Side-chain replacements in a minibinder for DNA polymerase-3 subunit delta

The target is DNA polymerase-3 subunit delta from Streptomyces, possibly a single domain of it.

Target sequence: MLKVPLRVADVGGCLKAAQELIDTATDDAKQLAEEVDAKETEDLKAALGAVAGGRMPRGTAGAMKELEDKQKRRKTRTQRDSLDLALTELTGFYRDVLALQLGSKLAIANVDVQDSLDRIAESSTPTQTLRRIESVIACREAMDRNVAPLLAVEAMTMALRAG

Starting binder sequence: QSLFLKILNVLYSLILVDGDVVLNQKDPKKKEASYDFMLAIYDRIKREAAEQPSLSKDEEDLIKKIESFVDYVSKKYNQ

All structures and binding outcomes here are computed predictions, and none has been measured.

The first candidate is L3→M/A40→D, and its predicted binding is weaker than that of the parent, the best design so far. In the parent, L3 of the binder's first helix grazes target R131, and A40 of the second helix rests against target L102. The candidate has no reliable bound structure. Placing a carboxylate beside a leucine may be costly, but the two replacements cannot be judged separately.

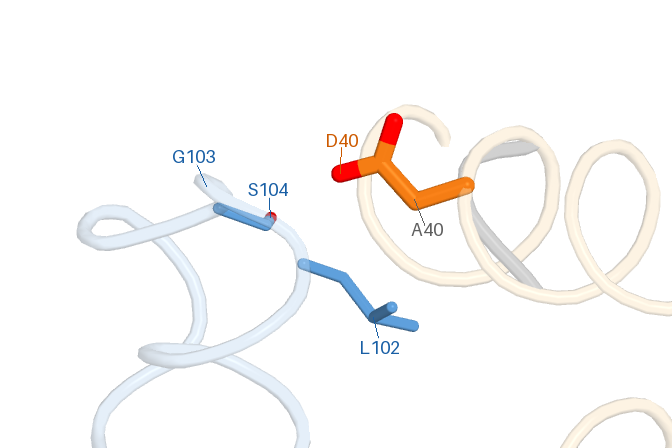
A40→D is overlaid on the parent's pose near target L102, G103 and S104, with the old side chain gray, the new one orange and target residues blue. Only one of the repeated predictions is pictured each time, with dashes for its possible hydrogen bonds; some don't hold up in repeat predictions, and the text doesn't count them.

The F37→Y variant is predicted to associate less readily than the parent. F37, on the binder's second helix, lies against target R95, L98, A99, S104 and A107. Tyrosine adds only a hydroxyl, yet its binding mode is uncertain, suggesting a closely fitted site with little room for a polar group.

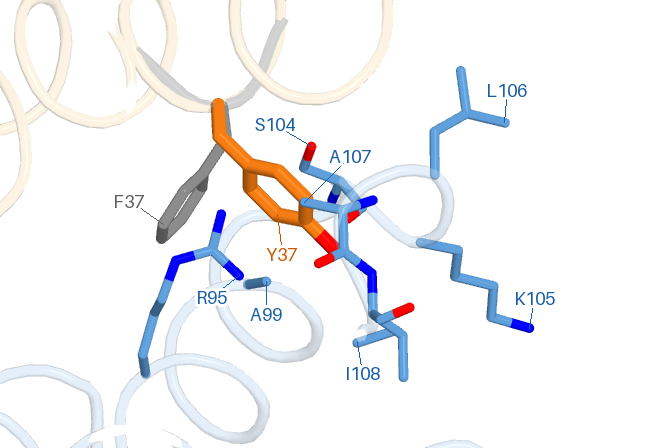
F37→Y is overlaid on the parent's pose, with target R95, A99 and S104 through I108.

The R44→I/E48→D mutant is expected to bind less avidly than the parent. On the second helix, R44 leans on target P126 and E48 brushes target T127. Both new side chains are shorter and may fall short of these partners, although no dependable complex is available to show it.

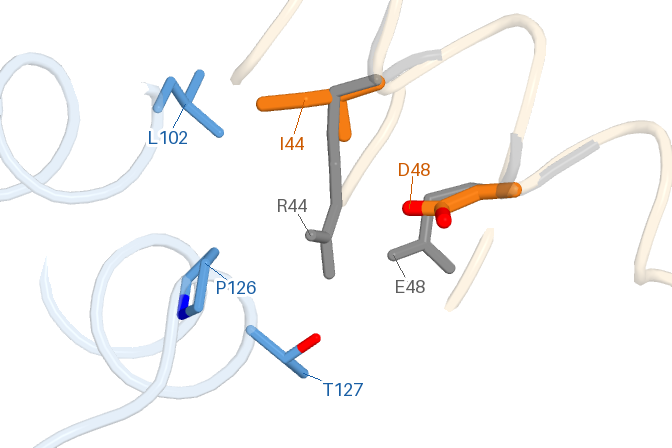
R44→I/E48→D is overlaid on the parent's pose beside target L102, P126 and T127.

For F37→L, predicted binding deteriorates, and the binder has no well-defined position on the target. Leucine remains nonpolar but lacks the broad, flat ring that reaches from target R95 to A107. Hydrophobicity alone therefore seems insufficient here.

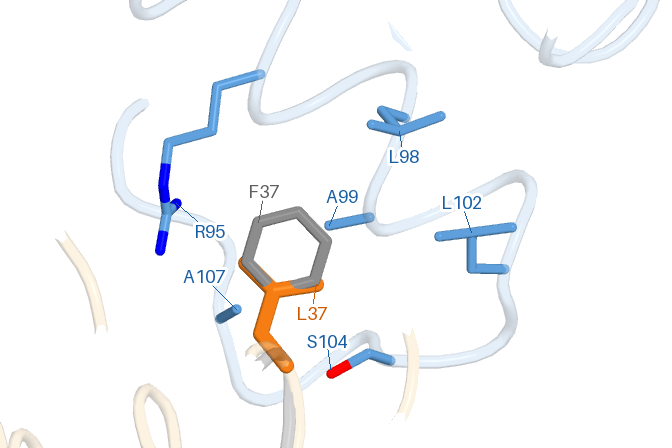
F37→L is overlaid on the parent's pose among target R95, L98, A99, L102, S104 and A107.

The D18→Q/A40→P variant associates less readily than the parent in the prediction. D18, on the first helix, forms a salt bridge with target R95 that neutral glutamine cannot reproduce. Proline at 40 removes a backbone hydrogen bond donor from the helix facing target L102. Either could account for the failure to find a convincing pose.

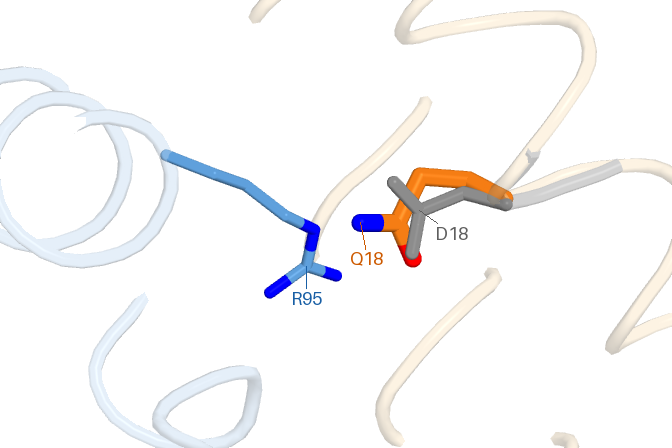
D18→Q is overlaid on the parent's pose next to target R95.

The F37→Q mutant is expected to bind less avidly than the parent, again without a settled pose. It offers a flexible, polar amide where the ring met target L98 and A99. Taken with tyrosine and leucine, this suggests that the site selects for both the shape and the nonpolar character of phenylalanine.

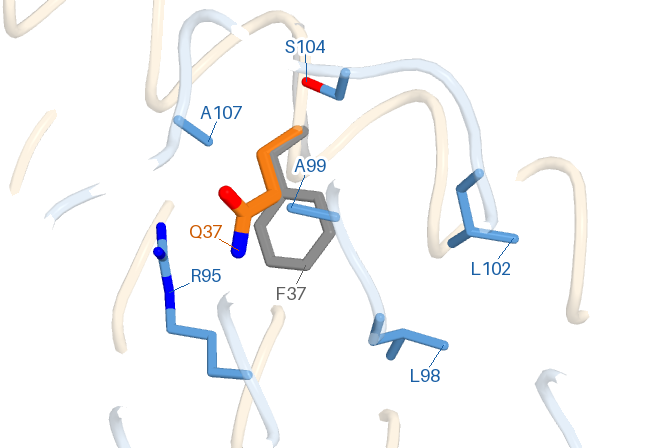
F37→Q is overlaid on the parent's pose among target R95, L98, A99, L102, S104 and A107.

With L3→W/E48→N, predicted binding declines. One replacement adds a bulky ring near target R131, and the other removes a negative charge near target T127. The candidate cannot be placed reliably, and the parent's faint contacts at these positions do not explain why.

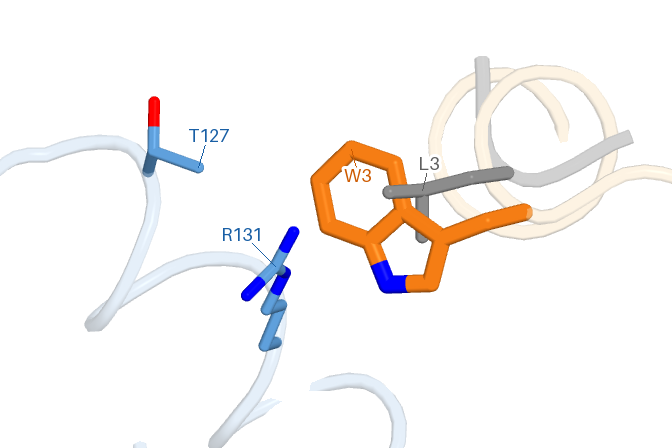
L3→W is shown with target T127 and R131.

The V10→A/I41→A variant is predicted to associate less readily than the parent. V10, on the first helix, sits against target I133 and E134, while I41, on the second, only skims target L102. No clear binding mode survives. Trimming both to methyl groups may leave gaps at the interface or loosen the binder's own fold.

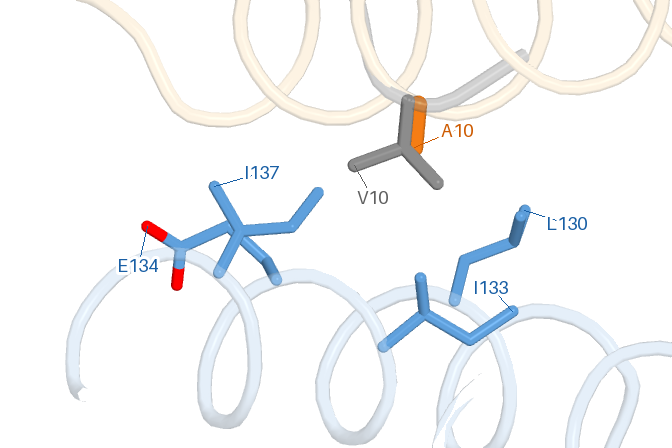
V10→A is overlaid on the parent's pose near target L130, I133, E134 and I137.

The A40→K/Q79→S mutant is expected to bind far more avidly than the parent. K40 keeps alanine's contact with target L102 and extends to G103 and S104 in the adjoining loop. Elsewhere, binder I7 meets target L130, and binder D36 lies against target K105 and hydrogen bonds to its backbone. The binder's terminal residue 79 makes no lasting contact in either form. Lysine's reach may help, but its share of the gain is not isolated. This candidate becomes the parent.

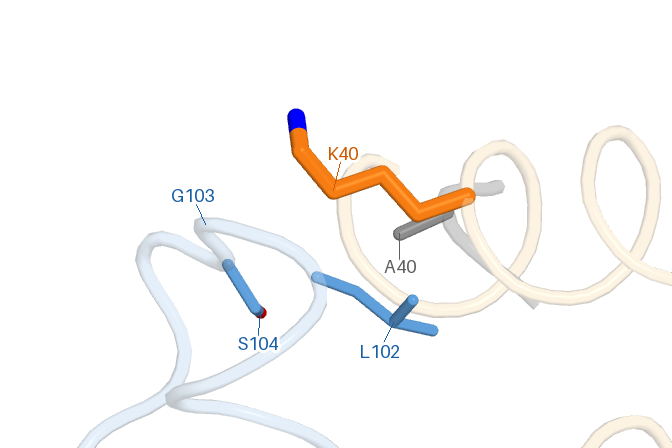
A40→K is shown with target L102, G103 and S104.

For K6→R/S13→L, both on the first helix, predicted binding improves. K6 already lies against target E134, and arginine adds a salt bridge, for which its broad guanidinium group is well suited. Where S13 had no steady partner, leucine makes a nonpolar contact with target I137. Binder L14 also reaches target I133, while D36 ceases to pack against target K105. Either replacement could contribute, and both pass into the new parent.

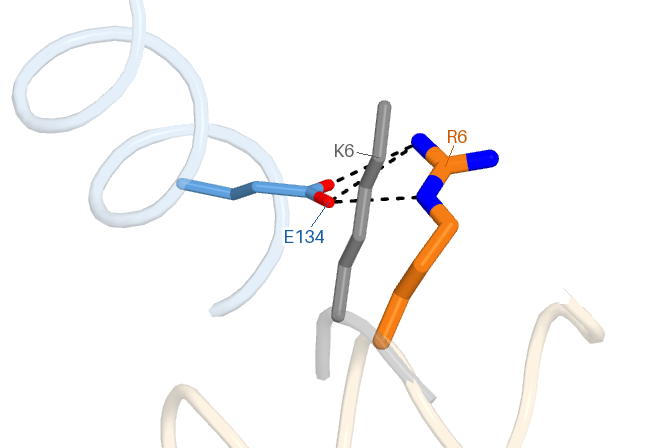
K6→R is shown with target E134.

The D36→Q/R44→N variant is predicted to associate far less readily than the parent. In this parent, D36 on the second helix hydrogen bonds to target S104, which glutamine merely brushes. R44 lightly touches target L102, P126, T127 and L130, whereas the shorter asparagine retains only a faint contact with L102. These losses apparently outweigh added packing between binder A33 and target A107.

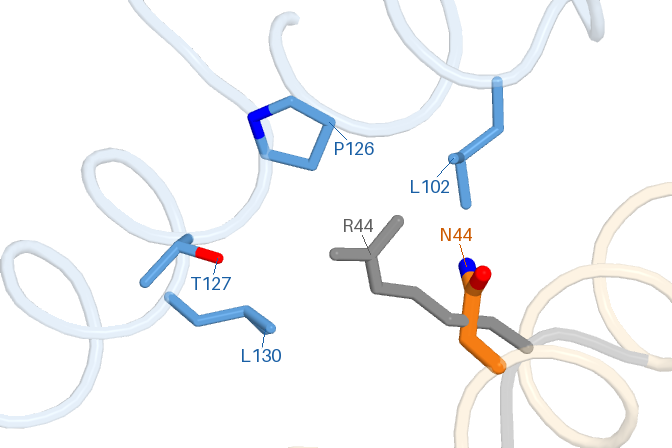
R44→N is shown with target L102, P126, T127 and L130.

The V10→R/L11→V mutant is expected to bind far less avidly than the parent and has no trustworthy pose. These first-helix neighbors normally cover target L130, I133 and E134. Although arginine could in principle pair with E134, it may be too large and polar for the space beside I133. Valine may also be too short to reach L130 as L11 does.

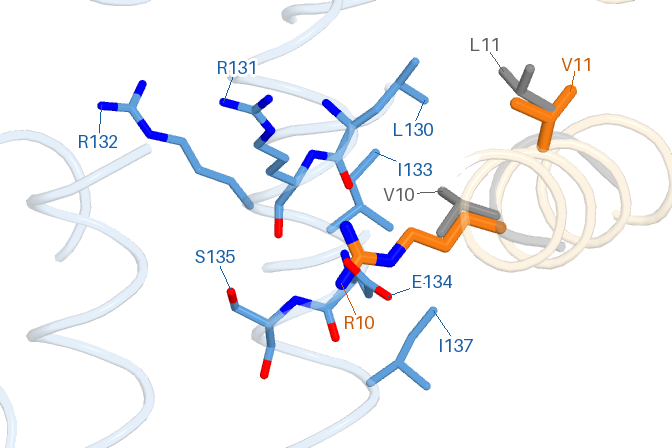
V10→R/L11→V is overlaid on the parent's pose beside target L130 through S135 and I137.

With R6→M/D36→N, predicted binding deteriorates sharply, leaving the bound structure uncertain. Methionine cannot form the salt bridge to target E134. Asparagine keeps the size of D36 but, being neutral, may accept a weaker hydrogen bond from target S104. Because both charges are removed together, neither loss can be singled out.

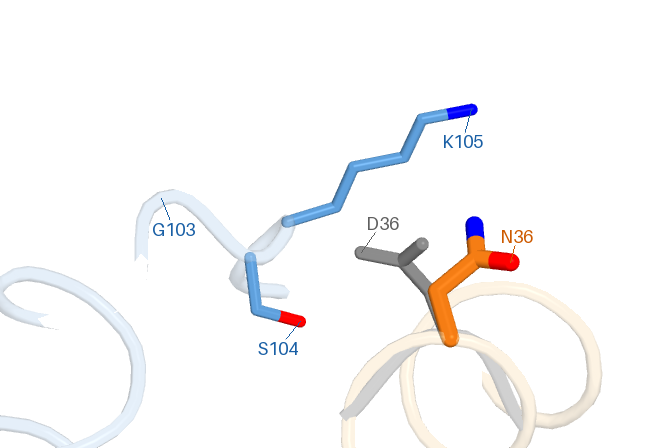
D36→N is overlaid on the parent's pose near target G103, S104 and K105.

The L14→R/E32→N variant associates far less readily than the parent in the prediction, with no credible pose. L14, on the first helix, contacts target R95 and I133, while E32, on the second, has no regular partner. A positive charge placed between an arginine and an isoleucine is a plausible cause, though it is not tested alone.

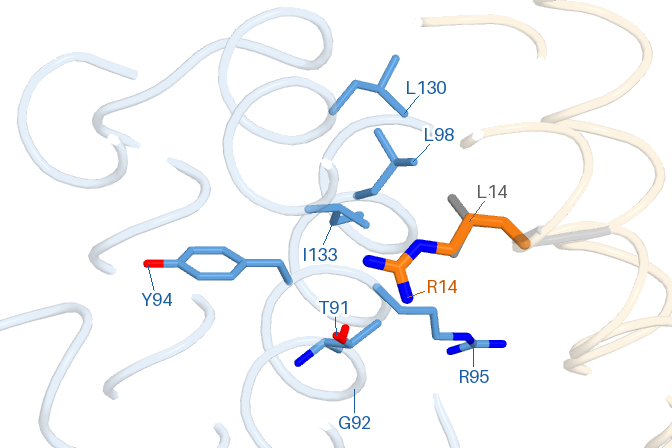
L14→R is overlaid on the parent's pose near target residues including R95, L98, L130 and I133.

The R44→Y mutant is expected to bind more avidly than the parent. Arginine's glancing contacts give way to firm packing against target L102 and P126. A rigid aromatic ring probably covers these nonpolar side chains better than a flexible, charged one. Binder L3 also settles against target R131, while packing is lost between binder L13, L14 and K40 and target I137, I133 and L102, respectively. This candidate becomes the parent.

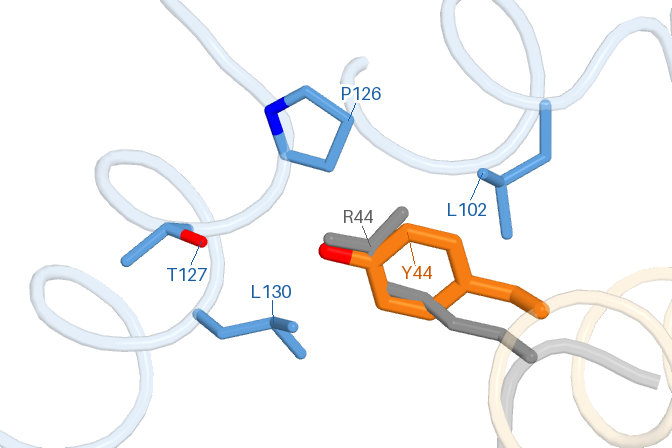
R44→Y is shown with target L102, P126, T127 and L130.

For K40→A, predicted binding holds about steady. Lysine now only grazes target L102, G103 and S104, and alanine still brushes L102 and S104. Whatever lysine contributed earlier, it appears dispensable in this background. With no clear gain, the parent keeps K40.

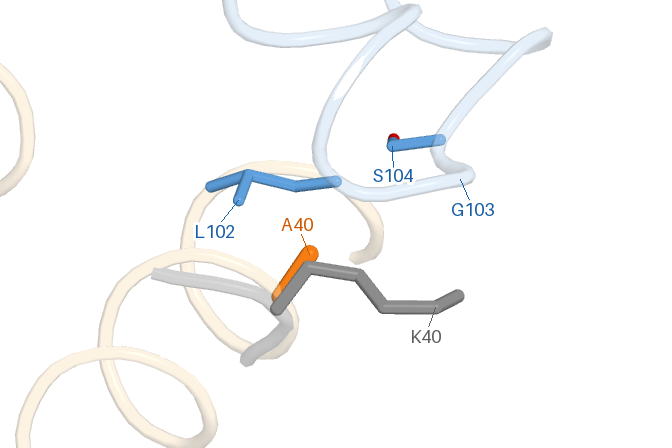
K40→A is shown with target L102, G103 and S104.

The I7→K variant is predicted to associate about as readily as the parent. I7, on the first helix, rests on target L130. Lysine preserves that contact, presumably through its hydrocarbon stem, and adds packing and a hydrogen bond with target T127. Binder L3, however, loses its packing on target R131. The changes may offset one another, and I7 stays.

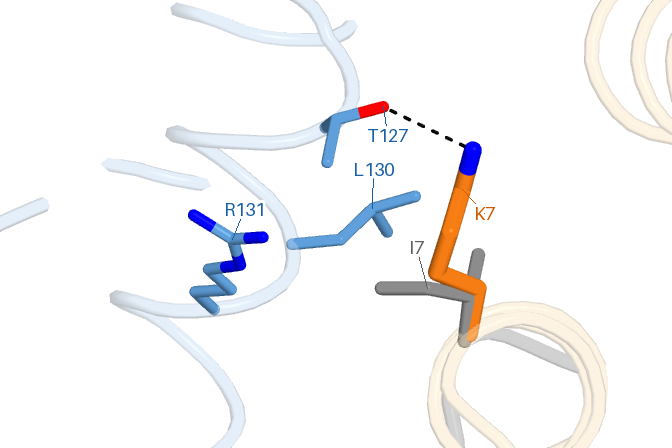
I7→K is shown with target T127, L130 and R131.

The A33→G mutant is expected to bind about as avidly as the parent. A33, on the second helix, presses against target L106, whereas glycine only skims S104, L106 and A107. Binder E32 now meets L106, and binder L13 and L14 regain target I137 and I133, although L3 slips from target R131. This rearrangement may compensate for the missing methyl group, and the parent is retained.

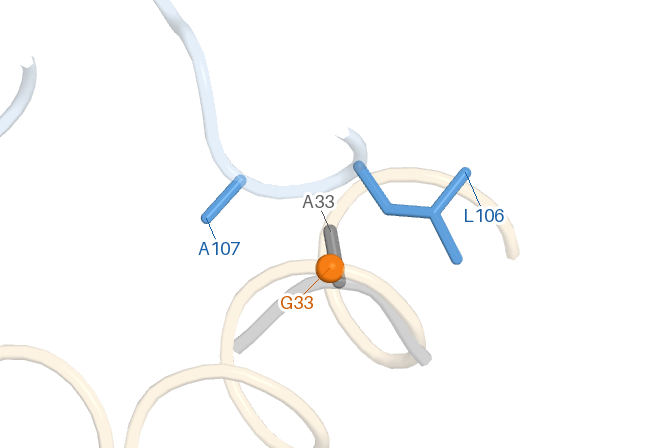
A33→G is shown with target L106 and A107.

The best design overall carries K6→R/S13→L/A40→K/R44→Y/Q79→S. It has a confidently modelled interface and is predicted to bind far better than the starting binder.

Final binder sequence: QSLFLRILNVLYLLILVDGDVVLNQKDPKKKEASYDFMLKIYDYIKREAAEQPSLSKDEEDLIKKIESFVDYVSKKYNS

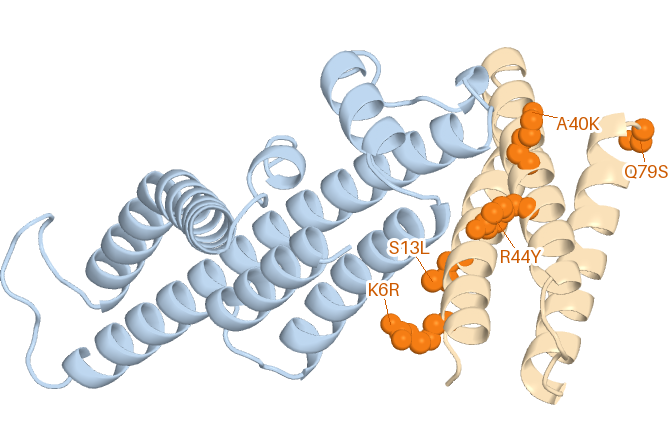
The final complex is shown with the target pale blue, the binder pale orange and side chains that differ from the start as orange spheres.

Against this target, the predictions favor two helices that combine fitted nonpolar packing with a few polar contacts. The clearest preferences lie on the binder's second helix: phenylalanine at 37 against target R95, L98, A99 and S104, and tyrosine at 44 against target L102 and P126. On the first helix, V10 and L11 cover the target patch around L130 and I133, with leucine favored at 14. The preferred polar pairs are binder R6 with target E134, binder D18 with target R95, and binder D36 with target S104. Evidence for these first-helix residues and D36 is less direct, since they change only in pairs.

In the final background, the predictions tolerate isoleucine or lysine at binder position 7, alanine or glycine at 33, and lysine or alanine at 40. They disfavor tyrosine, leucine and glutamine at 37. Subject to the same caution about paired replacements, they also argue against arginine at 10 or 14, aspartate or proline at 40, shorter side chains at 10, 11 or 44, and loss of charge at 6, 18 or 36.